# Nanobody mutants against a YbaK-domain protein

The target was a bacterial protein containing a YbaK/aminoacyl-tRNA synthetase-associated domain, and the binder was a 116-residue nanobody. The site spanned the end of a helix, neighboring strands and several loops, mixing hydrophobic side chains with polar groups.

Target sequence: MITKVTDYLTKLGINYTLLHHPAVVTTEESKQIVHVDNCASCKSLYVKDKKSDNYYMVVLPFDKRADMRGLAAYVGCAKFEFATEEKLFADLGVHRGSVSPYAFLNEDTTKYSAPLLIDREVWNAERVKFHPCDNTATVVVTLVDFKKFIASINKQTIVVDD

Starting nanobody: QVQLVESGGGLVQPRGSLRLSCAASGFTSRILFMSWYRQAPGKEREMVSTILVRTKPPNYSDSVKGRFTISRDNAKNTVYLHMNSLKPEDTAVYYCNAYTRGGNPWGQGTQVTVSS

Modelled complex:
Amino acid sequence: MITKVTDYLTKLGINYTLLHHPAVVTTEESKQIVHVDNCASCKSLYVKDKKSDNYYMVVLPFDKRADMRGLAAYVGCAKFEFATEEKLFADLGVHRGSVSPYAFLNEDTTKYSAPLLIDREVWNAERVKFHPCDNTATVVVTLVDFKKFIASINKQTIVVDD
Amino acid sequence: QVQLVESGGGLVQPRGSLRLSCAASGFTSRILFMSWYRQAPGKEREMVSTILVRTKPPNYSDSVKGRFTISRDNAKNTVYLHMNSLKPEDTAVYYCNAYTRGGNPWGQGTQVTVSS
Repeated sequence: MITKVTDYLTKLGINYTLLHHPAVVTTEESKQIVHVDNCASCKSLYVKDKKSDNYYMVVLPFDKRADMRGLAAYVGCAKFEFATEEKLFADLGVHRGSVSPYAFLNEDTTKYSAPLLIDREVWNAERVKFHPCDNTATVVVTLVDFKKFIASINKQTIVVDD
Repeated sequence: QVQLVESGGGLVQPRGSLRLSCAASGFTSRILFMSWYRQAPGKEREMVSTILVRTKPPNYSDSVKGRFTISRDNAKNTVYLHMNSLKPEDTAVYYCNAYTRGGNPWGQGTQVTVSS
């Protein structure tokens, strides 16, 4: 999976830094092991509307608690819930702990394309880092290049505020 | 099923204004939010603006913020893109998109050309 992500970024002319490290599972491990100056640390969640099969990826700053009701309100829904492990793997080809926007490369967009809800603090960062669908590596790009990646996959993107 | 039809594109001079329309029909009660995208020659399709529920402000790309305004007329099931202070860089095919509980339909697009 790492090579699929880095090959795609290279194809777009994106300059990235690839960091290899031991598998990181918790927020605290990530902060200690994968430190990058002037870079937003993020968490990525795969969620659904409780009442339908509408799925979303939510990207927040690492330390921010997900407000499942507040985020759902942006798209006219009452509350989000987490996608099942089975559905996450079926849609994005990743397991919990390795969810990232790079998993969108695994989507079958002929069937469904989940929108991206992204926190404005992340969307205004200088650089962002995400796992390339593998929690033993981290990809660092500028925000401009991250937006180029998102544009390249025609990902519907909603910037959310506090 | 939701169908989208764009209109209002055309040729305009720099610093001019134009209003695009996206009329929605069919199962419009299933629409959760609507967006405008654009694709310039040789470039990838990019988001321009997204209109959300009434209690949330619209989203705009950095390149159009302050110049473009997205609005909605619920009685007509129509979303508008009010484009002001147009630049040659705004030349593109503009597409309307809806995110619905039953799919993500696109319109056919409307050409906007800003002459230099």

Every structure and binding change described here was a computational prediction rather than an experimental observation. Residues are numbered sequentially along each chain, not by an antibody scheme. Each mutant was built on the best design so far, called the current lead.

## 1. Positions 35 and 52

The first mutant had alanine in place of Ser35, a CDR1 residue that grazed the target's Gln156, and valine in place of Leu52, which packed from CDR2 against the target's Tyr74 and Ile158. Together they were predicted to weaken binding, and no reliable pose emerged. Valine may have been too short, though the lost hydroxyl could also have mattered.

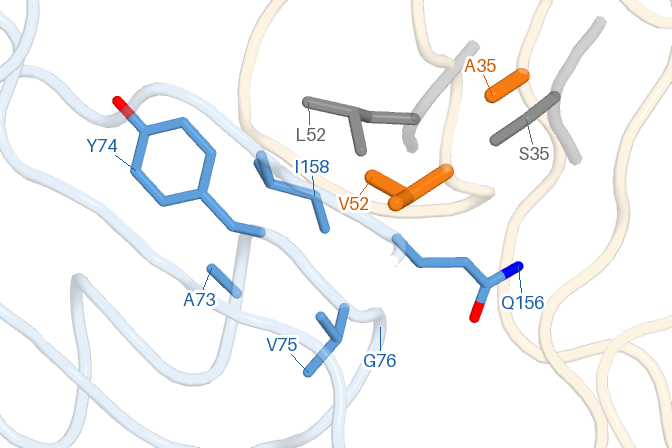
Valine for Leu52 and alanine for Ser35 near target Tyr74, Gln156 and Ile158, with old side chains gray, new ones orange and target residues blue. These views use one predicted model apiece and draw its polar contacts as dashes; the text goes by what most predictions agree on, which may be fewer bonds.

## 2. Position 99

Aspartate went in place of Tyr99 in CDR3. The tyrosine had packed against target Asn54, Tyr56, Tyr112 and Pro115, and hydrogen-bonded to Asn54, Tyr112 and the Tyr55 backbone. Predicted binding weakened, leaving the placement uncertain. A short carboxylate was probably a poor occupant for this largely ring-lined pocket.

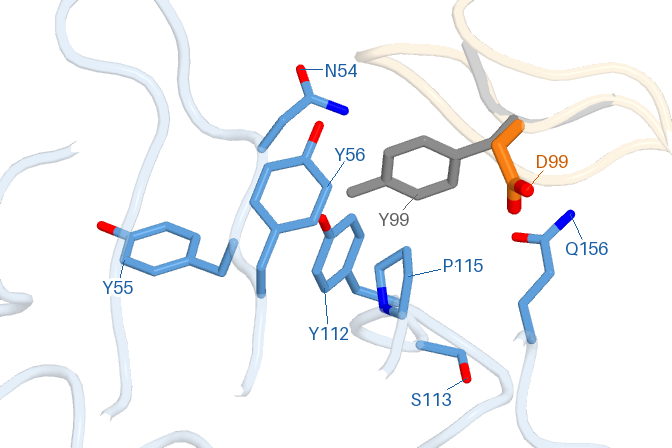
Aspartate for Tyr99, overlaid on the earlier pose, with target Asn54, Tyr56, Tyr112 and Pro115.

## 3. Positions 52 and 56

This mutant carried phenylalanine in place of Leu52 and tyrosine in place of Lys56. Both original CDR2 residues lay against the target's Tyr74, and the leucine also reached Ile158. The pair was predicted to weaken binding and gave no dependable complex. The added rings may have crowded this surface.

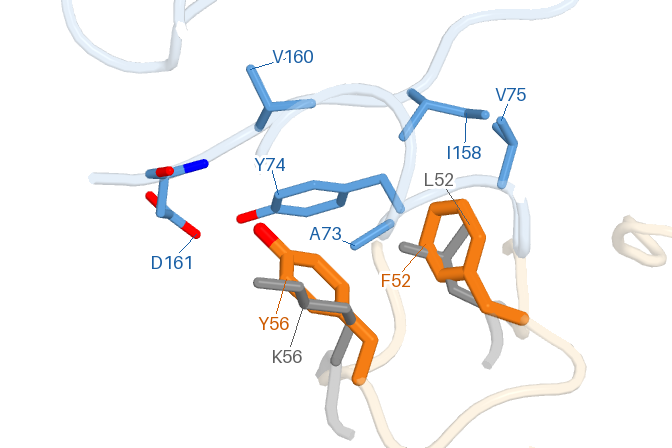
Phenylalanine for Leu52 and tyrosine for Lys56, overlaid on the earlier pose, near target Tyr74 and Ile158.

## 4. Positions 32 and 99

Isoleucine went in place of Leu32, which brushed target Asn54, Tyr56 and Val75 from CDR1, and phenylalanine in place of the pocket-filling, hydrogen-bonding Tyr99. The mutant was predicted to strengthen binding greatly and became the current lead.

Ile32 packed on the target's Val75, while Phe99 kept the tyrosine's packing without its hydrogen bonds. The nanobody's Leu52 also reached Val75, its Arg54 bonded to the target's Ala73 backbone, and its Arg45 backbone bonded to target Asn154. It lost packing from Phe33 to target Val75 and from Glu44 to target Ser152, along with Asp62's salt bridge to target Lys147. A better hydrophobic fit seemed likely, but neither change could be credited alone.

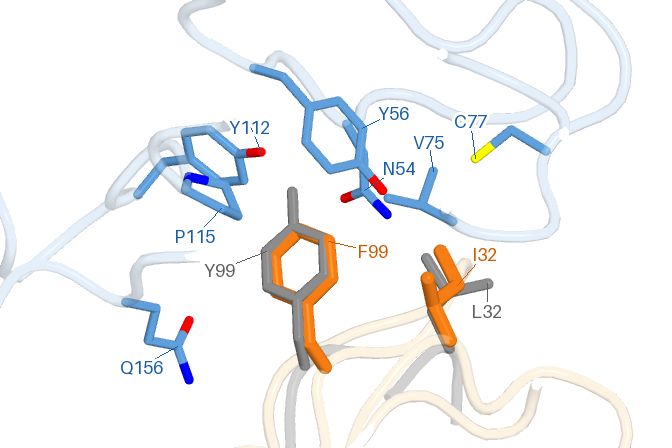
Isoleucine for Leu32 and phenylalanine for Tyr99, with target Asn54, Tyr56, Val75, Tyr112 and Pro115.

## 5. Positions 50 and 99

Next came aspartate in place of Thr50, a CDR2 residue with no lasting target contact, and leucine in place of Phe99 in the pocket. Binding was predicted to weaken sharply, with no trustworthy pose. Leucine lacks a flat aromatic face, and a new charge beside the interface may have added a cost.

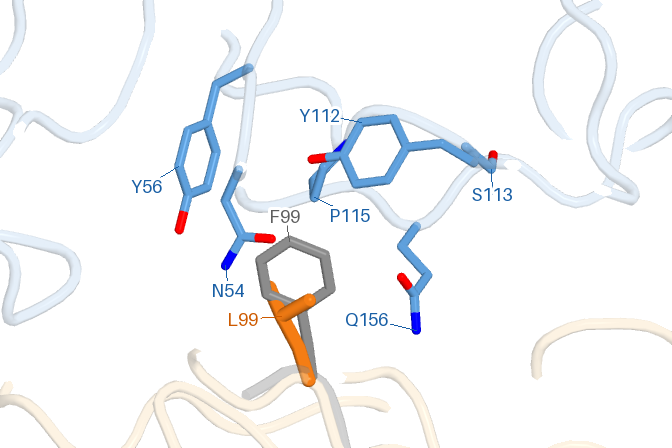
Leucine for Phe99, overlaid on the earlier pose, with target Asn54, Tyr56, Tyr112 and Pro115.

## 6. Positions 57 and 99

Phenylalanine was put in place of Pro57, which skimmed target Tyr74, Arg120 and Asp161 from CDR2, and valine in place of the pocket residue Phe99. The prediction was much weaker binding and no settled orientation. Valine probably underfilled the pocket, although replacing proline could also have disturbed CDR2.

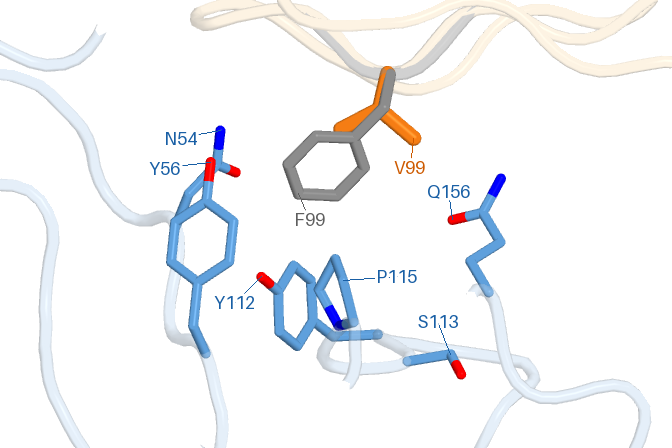
Valine for Phe99, overlaid on the earlier pose, with target Asn54, Tyr56, Tyr112 and Pro115.

## 7. Position 54

The sole change was lysine in place of Arg54, a CDR2 residue that packed on target Ala73 and Gly76 and hydrogen-bonded to the Ala73 backbone. This was predicted to weaken binding.

The lysine made no persistent contact. Elsewhere, the nanobody's Asn59 packed on target Val159, Asp62 regained its salt bridge to target Lys147, and Lys65 approached the like-charged target Arg120. Positive charge alone was evidently insufficient; the backbone hydrogen bond may have been what counted.

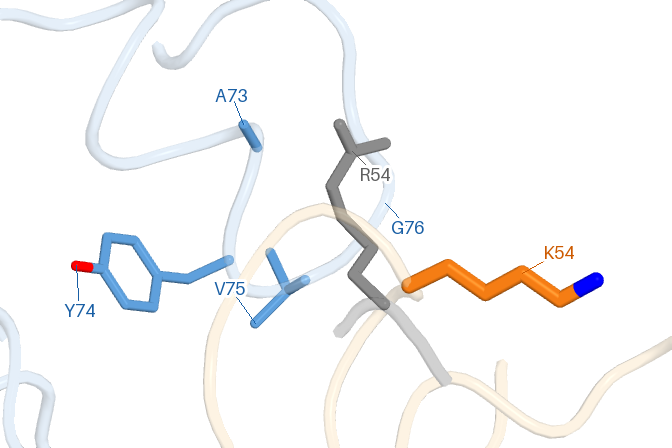
Lysine for Arg54 beside target Ala73, Tyr74, Val75 and Gly76.

## 8. Positions 32 and 33

In CDR1, phenylalanine went in place of Ile32, the partner of target Val75, and methionine in place of Phe33, which rested on target Pro115, Gln156 and Ile158. Predicted binding fell steeply, and the complex could not be placed with confidence. Moving the ring one position along may have crowded one spot while loosening the other.

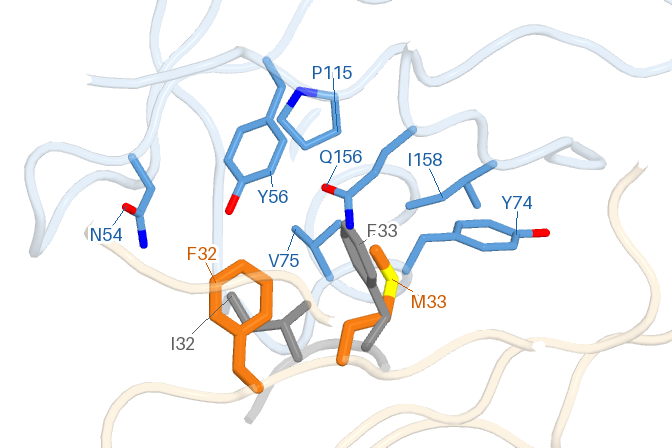
Phenylalanine for Ile32 and methionine for Phe33, with target Val75, Pro115, Gln156 and Ile158.

## 9. Positions 99 and 101

This CDR3 mutant combined leucine in place of the pocket's occupant, Phe99, with lysine in place of Arg101. The arginine had formed a salt bridge with target Asp49, packed on Ser52 and bonded to the Gly76 backbone. The changes were predicted to weaken binding greatly, and no clear pose resulted. Lysine kept the charge but perhaps could not bridge these partners as a guanidinium did; the missing ring was an equally plausible cause.

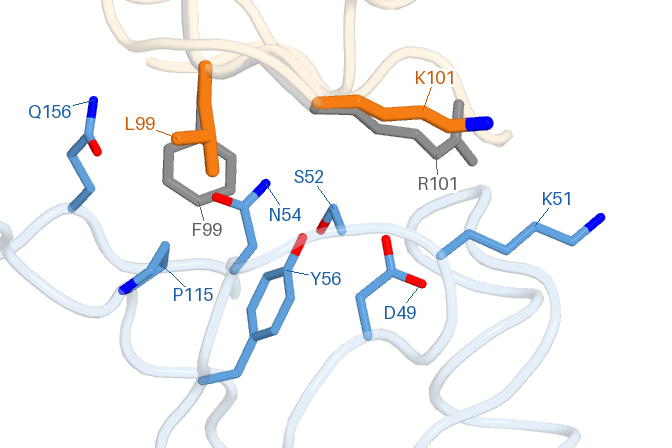
Leucine for Phe99 and lysine for Arg101, overlaid on the earlier pose, with target Asp49, Ser52, Tyr56 and Pro115.

## 10. Positions 97 and 101

Glutamine went in place of Asn97, which hydrogen-bonded from CDR3 to the target's Gln156, and leucine in place of Arg101, the partner of target Asp49. Much weaker binding was predicted, without a credible pose. Leucine cannot form a salt bridge, and the longer amide may have overshot its partner.

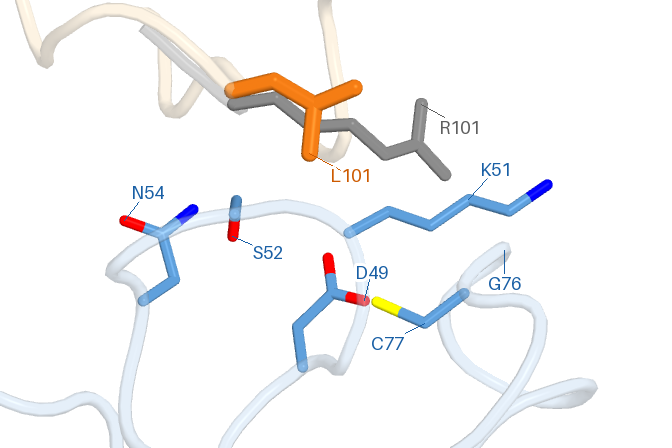
Leucine for Arg101, overlaid on the earlier pose, with target Asp49, Ser52 and Gly76.

## 11. Position 54

Serine was tried in place of Arg54, which lay against target Ala73 and Gly76 and bonded to the former's backbone. Predicted binding was essentially unchanged, and the current lead stayed.

The serine hydrogen-bonded to the target's Tyr74 backbone instead. The nanobody's Asn104 gained a bond to target Gln156, while Leu52 lost its packing on target Val75. Taken with the lysine result, this suggested that bonding to the helix backbone mattered more here than size or charge.

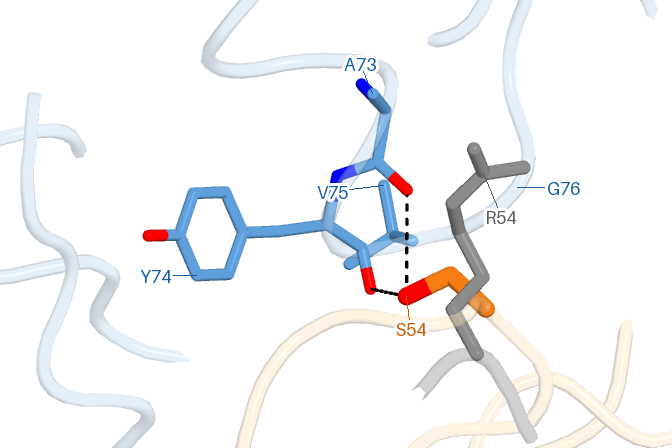
Serine for Arg54 beside target Ala73, Tyr74, Val75 and Gly76.

## 12. Positions 52 and 101

Here aspartate stood in place of Leu52, which covered target Tyr74, Val75 and Ile158, and phenylalanine in place of the salt-bridging Arg101. The pair was predicted to weaken binding severely and yielded no convincing complex. Either mismatch could have been responsible: a charge against a hydrophobic patch, or a nonpolar ring facing the target's Asp49.

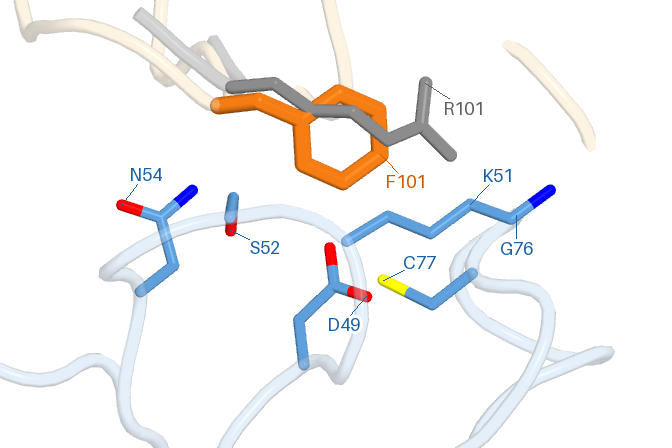
Phenylalanine for Arg101, overlaid on the earlier pose, with target Asp49, Ser52 and Gly76.

## 13. Positions 99 and 101

Tyrosine returned in place of Phe99 in the pocket, with leucine in place of Arg101 opposite target Asp49. A large weakening of binding was predicted, and the pose was unreliable. Tyrosine had fitted in the starting design, making the lost arginine a suspect, but this also reversed a change from the much improved fourth mutant.

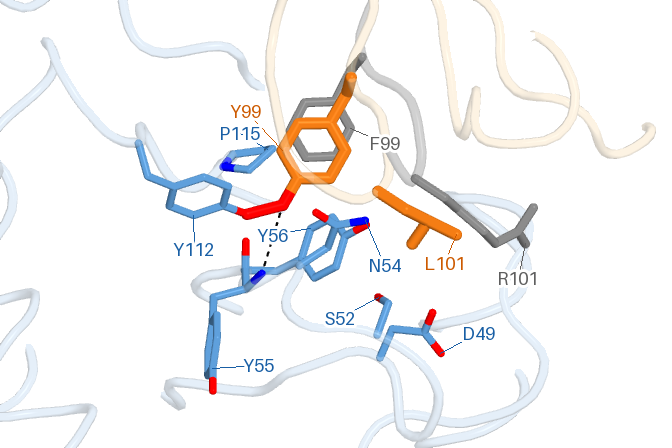
Tyrosine for Phe99 and leucine for Arg101, with target Asp49, Asn54, Tyr56, Tyr112 and Pro115.

## 14. Positions 57 and 99

Methionine went in place of the lightly contacting Pro57, and lysine in place of the tightly enclosed Phe99. Binding was predicted to become far weaker, with no well-defined placement. Burying a charge where a ring had packed was probably costly, though methionine's share was unknown.

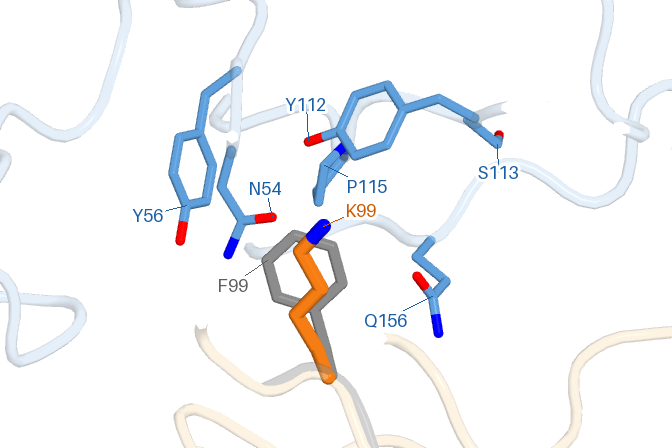
Lysine for Phe99, overlaid on the earlier pose, with target Asn54, Tyr56, Tyr112 and Pro115.

## 15. Position 56

This mutant had glycine in place of Lys56, whose side chain leaned on the target's Tyr74. The change was predicted to strengthen binding and was carried into the current lead.

Glycine only grazed Tyr74, but hydrogen bonds appeared from the nanobody's Met47 backbone to target Asn154 and from its Asn59 to the target's Thr157 backbone. A smaller, more flexible residue may have let CDR2 relax and the nanobody seat better.

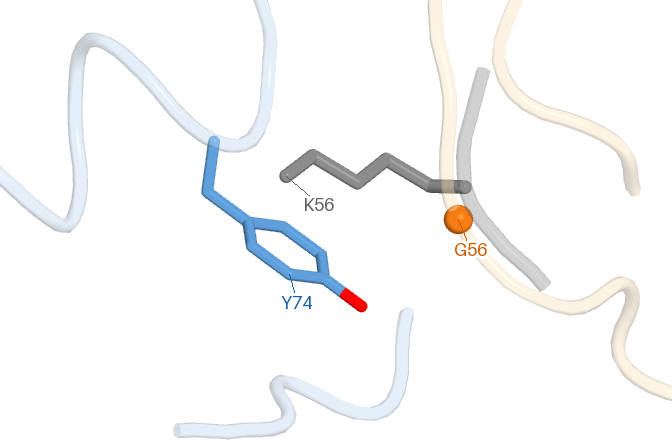
Glycine for Lys56 beside target Tyr74.

## 16. Positions 55 and 57

Asparagine went in place of Thr55 and alanine in place of Pro57. Both original CDR2 residues brushed the target's Tyr74, and the proline also skimmed Arg120 and Asp161. The pair was predicted to strengthen binding and was kept. The new residues made only glancing contact with Tyr74, so the contacts did not explain the gain; a more comfortable loop conformation was one possibility.

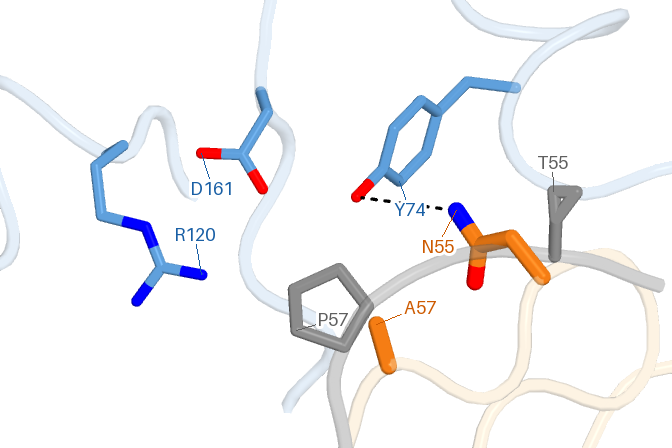
Asparagine for Thr55 and alanine for Pro57, with target Tyr74, Arg120 and Asp161.

## What the predictions favored

The sixteenth mutant was the best overall, carrying Ile32, Asn55, Gly56, Ala57 and Phe99. Its interface was modelled with confidence, and it was predicted to bind far more strongly than the starting nanobody.

Final nanobody: QVQLVESGGGLVQPRGSLRLSCAASGFTSRIIFMSWYRQAPGKEREMVSTILVRNGAPNYSDSVKGRFTISRDNAKNTVYLHMNSLKPEDTAVYYCNAFTRGGNPWGQGTQVTVSS

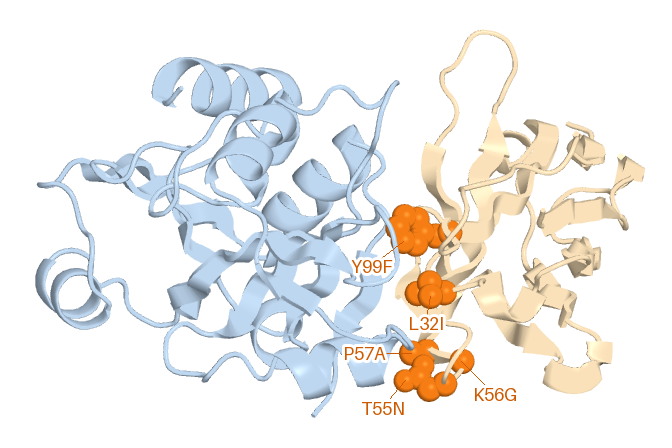
The final complex, with the target pale blue, the nanobody pale orange and side chains that differ from the start as orange spheres.

The predictions favored a hydrophobic center. The nanobody's Phe99 filled the pocket formed by target Asn54, Tyr56, Tyr112 and Pro115. Its Ile32, Phe33 and Leu52 together covered target Tyr74, Val75, Pro115 and Ile158, with aliphatic side chains at 32 and 52 and a ring at 33.

Polar anchors surrounded that center. The nanobody's Arg101 paired with target Asp49, its Ser35 and Asn97 bonded to target Gln156, and its framework backbone at 45 and 47 bonded to target Asn154. At nanobody position 54, arginine or serine could engage the target's helix backbone. The lightly contacting CDR2 stretch from 55 to 57 did best with small residues, including glycine at 56.

The predictions argued against lysine at nanobody position 54, charged or nonaromatic residues at 99, replacing Leu52 or Arg101, and bulky additions at 32, 56 or 57. Apart from Lys54 and Asp99, those warnings came from paired changes, so the blame for any single residue remained uncertain.